A lysine stands out on this target. It sits on a helix in the middle of the site, and the first helix of the starting binder meets it with both an acidic side chain and greasy ones. The target is a chromo domain-containing protein from Astrocoeniina, and the binder is a 73-residue minibinder. All structures and all effects on binding described here were computed by a prediction model; none was measured in a laboratory.

Target sequence: MSDLVGFEVPKMDWTPGPDLLTRFKRFRQKCELLLDGPLKARDGTQKCKYVLLWSGDYGIDLFNTWSLTEDQQKDLKEYWKRFEDHVKPQANHILNRYYLRGLKQNNRP

Starting binder sequence: SNLELAIDVLEDAHEQRREITRRFRSGTASSSDRVRLILFFLVLQNVRILKNSLSDKDKKEFERAERRLARRQ

That lysine is the target's Lys49. In the starting model, binder Asp8 forms a salt bridge with it, while binder Leu5 and Val9 rest against it. Further along helix 1, binder Asp12 pairs with target Arg42 and hydrogen-bonds to target Tyr50. Binder helix 2 covers a mostly nonpolar stretch: Leu39 meets target Pro38 and Leu39, Leu42 meets target Phe7, and Asn46, Val47 and Leu50 all touch target Leu53. Each trial below is compared with the best design so far, the parent sequence.

**Trial 1: Asp12Ala, Leu39Ile, Asn46Phe**

Relative to the parent sequence, Asp12Ala, Leu39Ile and Asn46Phe together made the predicted interaction with the target much weaker. Before the edits, binder Asp12 held Arg42 and Tyr50, Leu39 covered Pro38 and Leu39, and Asn46 touched Val9 and Leu53. The model gave no trustworthy placement afterwards, so the new contacts are unknown. Losing the Asp12 charge opposite Arg42 may have contributed, but the three edits cannot be separated. The parent sequence was kept.

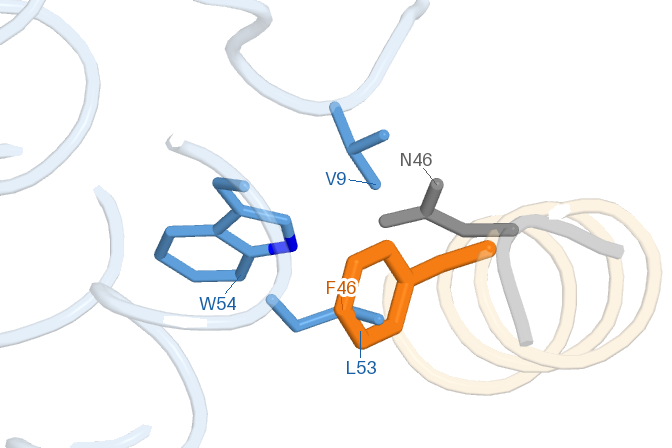
Close-up of Asn46Phe laid onto the earlier design's pose, old side chain gray, new one orange, with target residues Val9, Leu53 and Trp54 in blue. Dashes in these pictures mark polar contacts in a single prediction; some don't hold up in repeat predictions, and the text doesn't count them.

**Trial 2: Asn2Gln, Val9Lys, Leu39Asp**

Here Asn2Gln, Val9Lys and Leu39Asp, made together, sharply lowered predicted binding. Binder Asn2 had only grazed target Asp57 and Ile60, Val9 had rested against Lys49 and Tyr50, and Leu39 had covered Pro38 and Leu39. Again the model could not place the variant reliably. Two nonpolar side chains became charged, one of them a lysine facing the target's own Lys49, which plausibly hurt; the share of each edit is unknown. The parent sequence stayed.

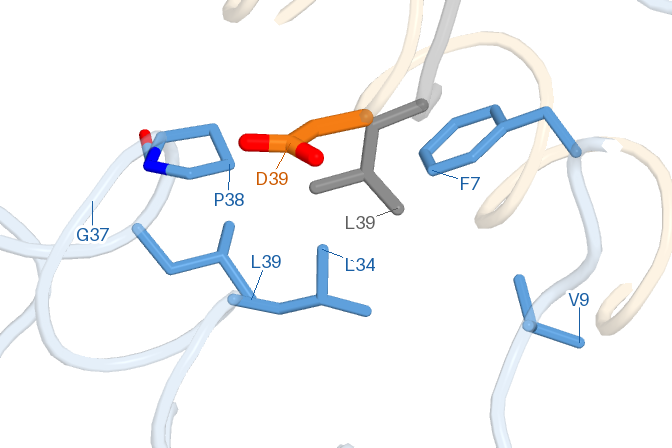
Close-up of Leu39Asp laid onto the earlier design's pose, with target residues Phe7, Val9, Leu34, Gly37, Pro38 and Leu39.

**Trial 3: Asn46Gln**

There is reason to expect, from the prediction, that Asn46Gln makes binding to the target stronger. Binder residue 46, on helix 2, kept its contacts with target Val9 and Leu53 and added a hydrogen bond to Trp54. Glutamine carries the same amide group as asparagine on a longer side chain, which probably let it reach the tryptophan. Elsewhere, binder Val35 came to touch Pro38, and Phe40 came to touch Tyr50. Gln46 was carried forward into the new parent sequence.

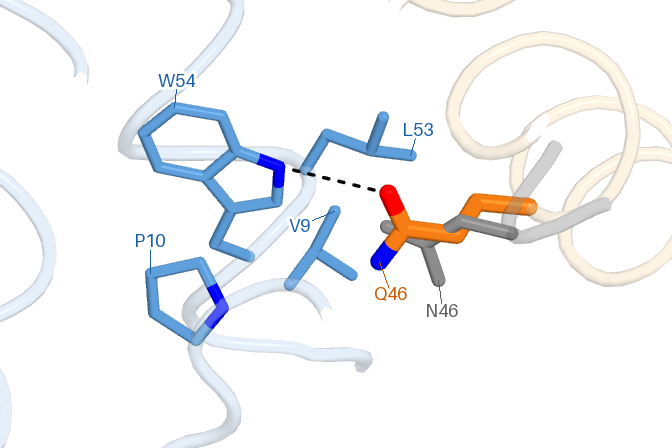
Close-up of Asn46Gln with target residues Val9, Pro10, Leu53 and Trp54.

**Trial 4: Arg36Trp**

Following Arg36Trp, the complex with the target was predicted to be less stable. Binder Arg36, on helix 2, had hydrogen-bonded to the backbone of target Pro38 and lain against that residue. Trp36 gave up the hydrogen bond but touched both Gly37 and Pro38. Nearby, binder Val35 lost Pro38 and Leu39 lost target Leu39, while Asp12 gained contact with Arg42. The bulk of tryptophan may have been awkward to fit here. The parent sequence kept Arg36.

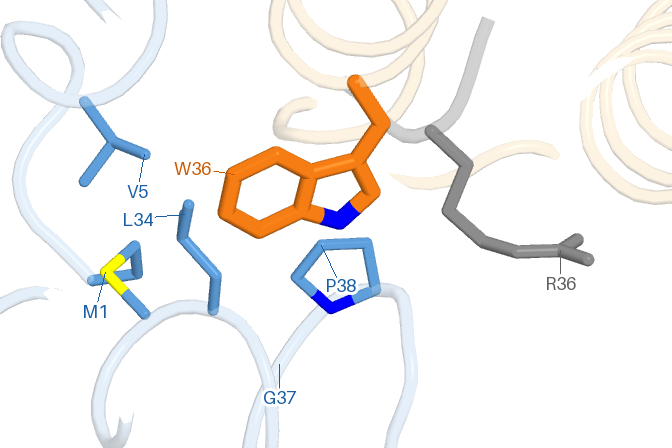
Close-up of Arg36Trp with target residues Met1, Val5, Leu34, Gly37 and Pro38.

**Trial 5: Val9Asp**

The Val9Asp variant's predicted grip on the target was far looser than before. Binder Val9, on helix 1, had rested against target Lys49 and Tyr50; with Asp9 the model found no reliable placement. An acid might look attractive beside Lys49, but binder Asp8 already pairs with that lysine. The likelier reading is that this spot needs a nonpolar side chain and tolerates a charge poorly. This was a single edit, so the large predicted loss belongs to it alone. Val9 stayed in the parent sequence.

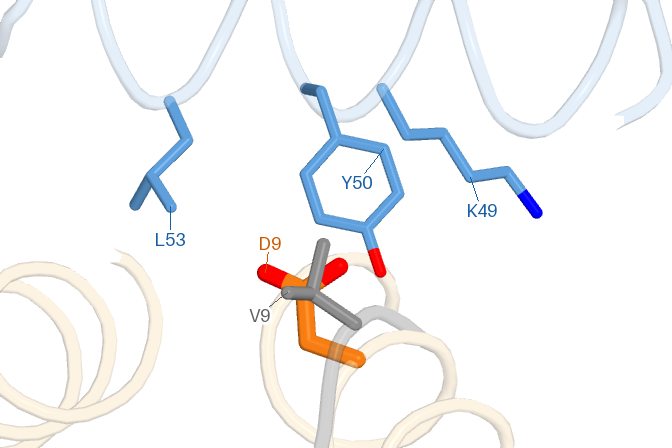
Close-up of Val9Asp laid onto the earlier design's pose, with target residues Lys49, Tyr50 and Leu53.

**Trial 6: Ala13Leu, Gln46Tyr, Val47Met**

Following Ala13Leu, Gln46Tyr and Val47Met, this binder was predicted to bind the target much more weakly. Binder Ala13 had come only marginally near Tyr50, Gln46 had touched Val9 and Leu53 and hydrogen-bonded to Trp54, and Val47 had touched Leu53. No dependable pose came out for the variant. All three new side chains are larger, so crowding is a reasonable suspicion, though the trial cannot say which edit mattered. The parent sequence was unchanged.

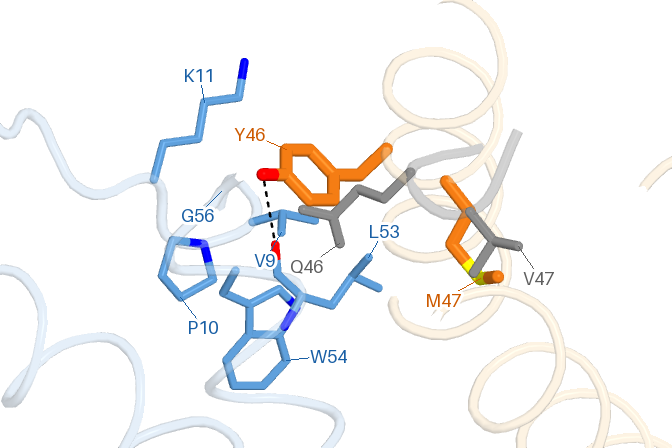
Close-up of Gln46Tyr and Val47Met with target residues Val9, Pro10, Lys11, Leu53, Trp54 and Gly56.

**Trial 7: Asn2Arg**

Relative to the parent sequence, Asn2Arg made the predicted interaction with the target stronger. Binder Asn2, near the start of helix 1, had just brushed target Ile60 and Asn64. Arg2 formed salt bridges with Asp57 and Asp61, hydrogen-bonded to the backbone of Asp57, and rested against Asp57 and Ile60. A positive charge placed beside two acids is the probable reason. Arg2 was carried forward.

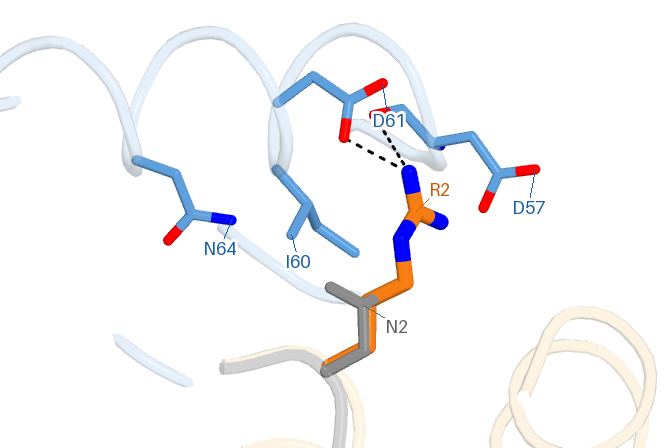
Close-up of Asn2Arg with target residues Asp57, Ile60, Asp61 and Asn64.

**Trial 8: Glu15His, Ile38Arg, Leu50Phe**

Here Glu15His, Ile38Arg and Leu50Phe together kept predicted binding about steady. Binder residue 15 had no lasting contact with the target before or after. Arg38 kept contact with Phe7 and added Leu4, including a hydrogen bond to its backbone. Phe50 met Leu53 and Ile60 more firmly than Leu50 had. Against that, binder Asp12 and Phe40 both lost contact with Tyr50, and Arg2 no longer lay against Asp57. These gains and losses may have offset one another. None of the edits was adopted.

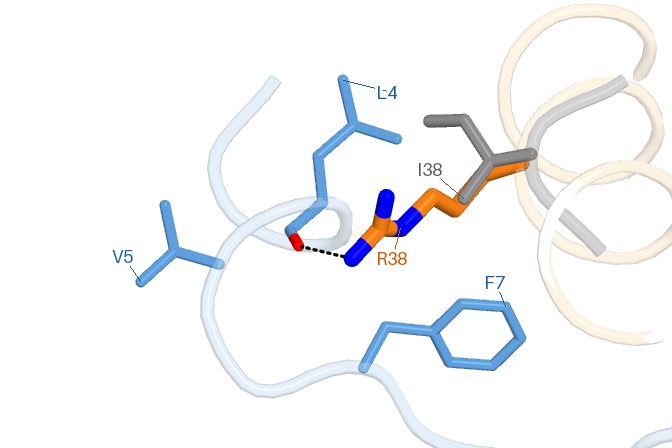
Close-up of Ile38Arg with target residues Leu4, Val5 and Phe7.

**Trial 9: Arg2Leu**

There is reason to expect, from the prediction, that Arg2Leu makes binding to the target weaker. Binder Arg2 had been joined to Asp57 and Asp61 by salt bridges and to the backbone of Asp57 by a hydrogen bond. Leu2 kept only a faint touch on Ile60, and binder Gln46 lost its contact with Val9. Leucine has no charge to offer the two aspartates, which probably accounts for the drop. The parent sequence kept Arg2.

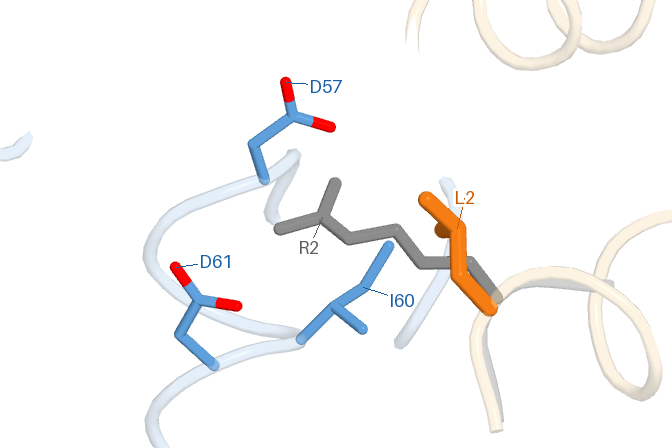
Close-up of Arg2Leu with target residues Asp57, Ile60 and Asp61.

**Trial 10: Val35Ile, Ile38Arg, Phe41Ser**

Following Val35Ile, Ile38Arg and Phe41Ser, the complex with the target was predicted to be more stable. On binder helix 2, Ile35 touched target Phe7, where Val35 had made no lasting contact. Arg38 still lay against Phe7, as Ile38 had. Residue 41 lacked a lasting contact both before and after. The slightly larger nonpolar side chain at 35 may have helped, but no variant isolates it. All three edits were carried forward together.

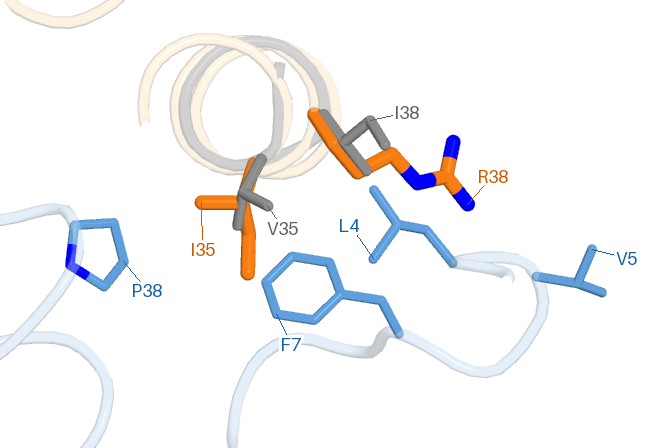
Close-up of Ile38Arg and Val35Ile with target residues Leu4, Val5, Phe7 and Pro38.

**Trial 11: Arg2Leu, Val43Thr, Val47Ile**

The predicted grip of the Arg2Leu, Val43Thr and Val47Ile variant on the target was looser than before. Leu2 kept contact with Ile60 but lost the salt bridges to Asp57 and Asp61. Thr43 still touched Tyr50, and Ile47 met Leu53 more firmly than Val47 had. Binder Gln46 lost its hydrogen bond to Trp54, and Leu50 lost Ile60. The missing charge at position 2 is the likeliest contributor, given the result of Arg2Leu alone. The parent sequence was kept.

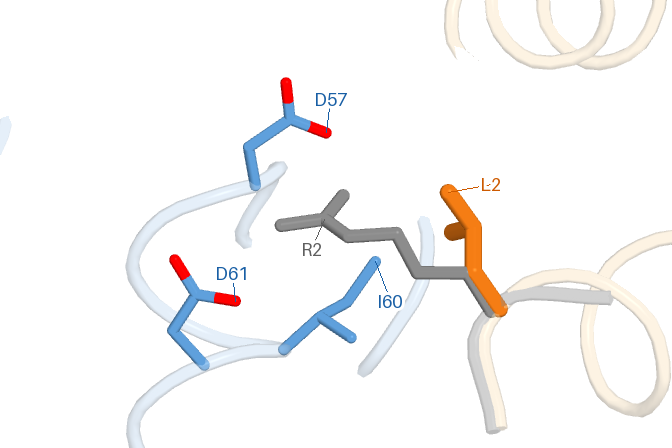
Close-up of Arg2Leu with target residues Asp57, Ile60 and Asp61.

**Trial 12: Leu42Ala**

Following Leu42Ala, this binder was predicted to bind the target about as strongly as before. Binder Leu42, on helix 2, had touched target Phe7 and Val9; the smaller Ala42 kept Phe7 and lost Val9. Binder Arg2 also lost its contact with Ile60. The retained contact with Phe7 may be enough at this position. Leu42 stayed in the parent sequence.

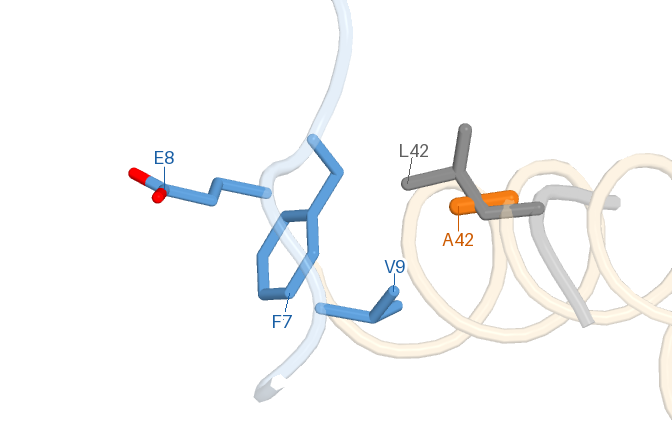
Close-up of Leu42Ala with target residues Phe7, Glu8 and Val9.

**Trial 13: Leu39Phe**

Relative to the parent sequence, Leu39Phe made the predicted interaction with the target weaker. Phe39 kept Pro38 and Leu39 and newly reached Leu34, Tyr50 and Trp54, but it lost Phe7. Its neighbours suffered: binder Ile35 and Arg38 also lost Phe7, and Arg36 lost its hydrogen bond to the backbone of Pro38. The larger ring probably gained its own contacts at the expense of those around it. Leu39 was retained.

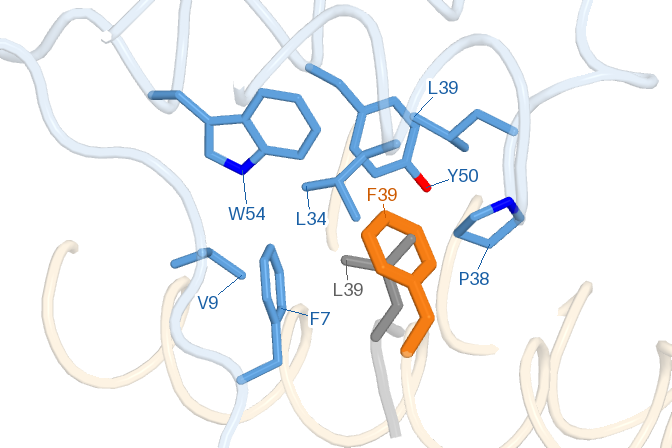
Close-up of Leu39Phe with target residues Phe7, Val9, Leu34, Pro38, Leu39, Tyr50 and Trp54.

**Trial 14: Arg2Leu, Leu5Arg, Asp8Pro**

Here Arg2Leu, Leu5Arg and Asp8Pro together sharply lowered predicted binding. In the parent sequence, Arg2 paired with Asp57 and Asp61, Leu5 lay against Lys49, Leu52 and Ile60, and Asp8 held Lys49 by a salt bridge. The variant had no pose worth trusting. The edits removed charges that matched the target and put an arginine near Lys49, a plausible cause, though proline also tends to disrupt a helix. Their shares remain unknown. The parent sequence stood.

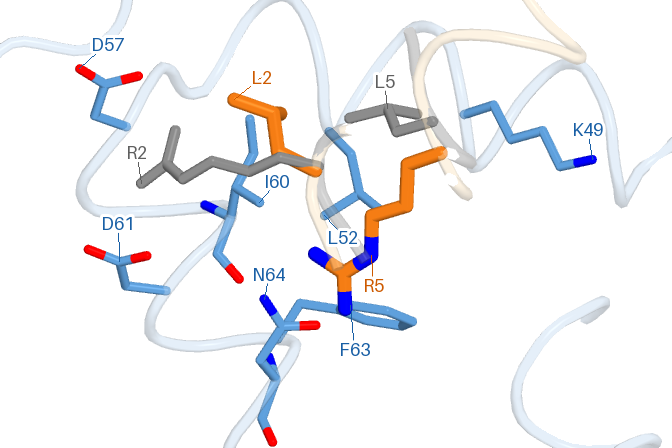
Close-up of Leu5Arg and Arg2Leu laid onto the earlier design's pose, with target residues Lys49, Leu52, Asp57, Ile60, Asp61, Phe63 and Asn64.

**Trial 15: Arg2Leu, Arg34Asp, Arg38Val**

There is reason to expect, from the prediction, that Arg2Leu, Arg34Asp and Arg38Val together make binding to the target much weaker. Leu2 kept Ile60 but lost both salt bridges. Asp34 lost the contact Arg34 had made with Met1, while Val38 touched Leu4 as well as Phe7. Binder Leu50 lost Ile60. Losing the positive charge at position 2 probably contributed; how much the other two edits added is unclear. The parent sequence was unchanged.

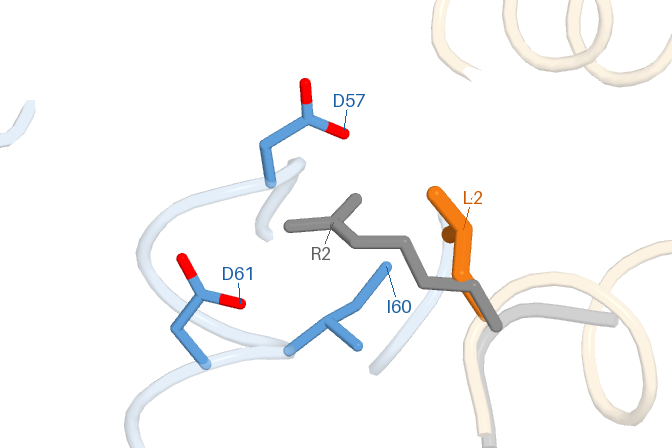
Close-up of Arg2Leu with target residues Asp57, Ile60 and Asp61.

**Trial 16: Ser53Thr**

Following Ser53Thr, the complex with the target was predicted to be about equally stable. Binder residue 53, towards the end of helix 2, made only slight contact with Asp57 before and after. Binder Arg2 lost its contact with Ile60 but kept its salt bridges. Serine and threonine are both small and carry a hydroxyl, so a near-neutral result is unsurprising. Ser53 was kept.

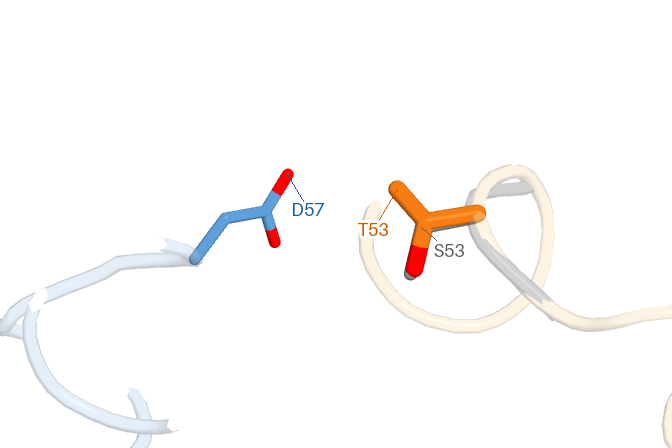
Close-up of Ser53Thr with target residue Asp57.

**Trial 17: Arg36Asn**

The Arg36Asn variant's predicted grip on the target was about as tight as before. Asn36 lost the hydrogen bond to the backbone of Pro38 and only skimmed that residue. Binder Ile35, Leu39 and Phe40 each lost a contact, with Phe7, Leu39 and Tyr50 respectively. In exchange, Asp12 touched Arg42 and Gln16 hydrogen-bonded to it. Those gains near Arg42 may have compensated. Arg36 stayed.

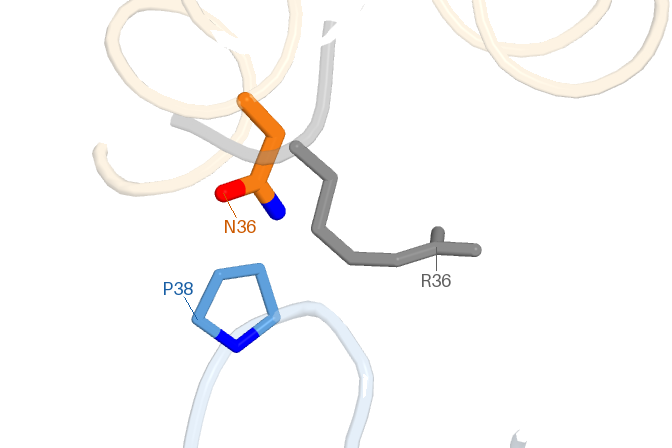
Close-up of Arg36Asn with target residue Pro38.

**The best design and what the target wants**

The best design was the parent sequence from trial 10, carrying Asn2Arg, Val35Ile, Ile38Arg, Phe41Ser and Asn46Gln. It was predicted to bind far more strongly than the starting design.

Final binder sequence: SRLELAIDVLEDAHEQRREITRRFRSGTASSSDRIRLRLFSLVLQQVRILKNSLSDKDKKEFERAERRLARRQ

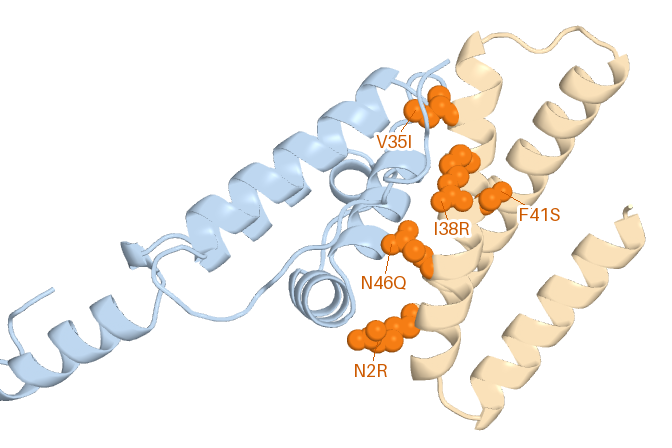
The whole final complex, target pale blue and binder pale orange, with the side chains that differ from the start shown as orange spheres.

The predictions favor a positive charge at binder position 2, facing target Asp57 and Asp61: arginine helped when added alone, and leucine hurt when swapped in alone. They favor a nonpolar side chain at position 9, beside Lys49 and Tyr50. Aspartate there was very costly, and lysine appeared only in a combination that failed badly in the model.

At position 46, a glutamine that reaches Trp54 is favored over asparagine. Phenylalanine and tyrosine were tried there only alongside other edits, with large predicted losses, so the case against aromatic residues is suggestive. At position 39, leucine is favored over phenylalanine; isoleucine and aspartate were never tested alone. Position 36 appears to accept arginine or asparagine but not tryptophan, so the hydrogen bond to Pro38 looks dispensable. Leu42 can apparently shrink to alanine, and Ser53 can become threonine, at little predicted cost.

Ile35, Arg38 and Ser41 are favored as a set, with no way to rank them. Leu5, Asp8 and Asp12 make sensible contacts around Lys49, Arg42 and Tyr50, and edits to them appeared only in combinations with large predicted losses. Keeping them is prudent, though their individual worth is untested. Overall, the predictions favor matching the target's charges at the edges of the site, keeping the middle nonpolar, and being wary of bulk that pushes neighbouring side chains off their contacts.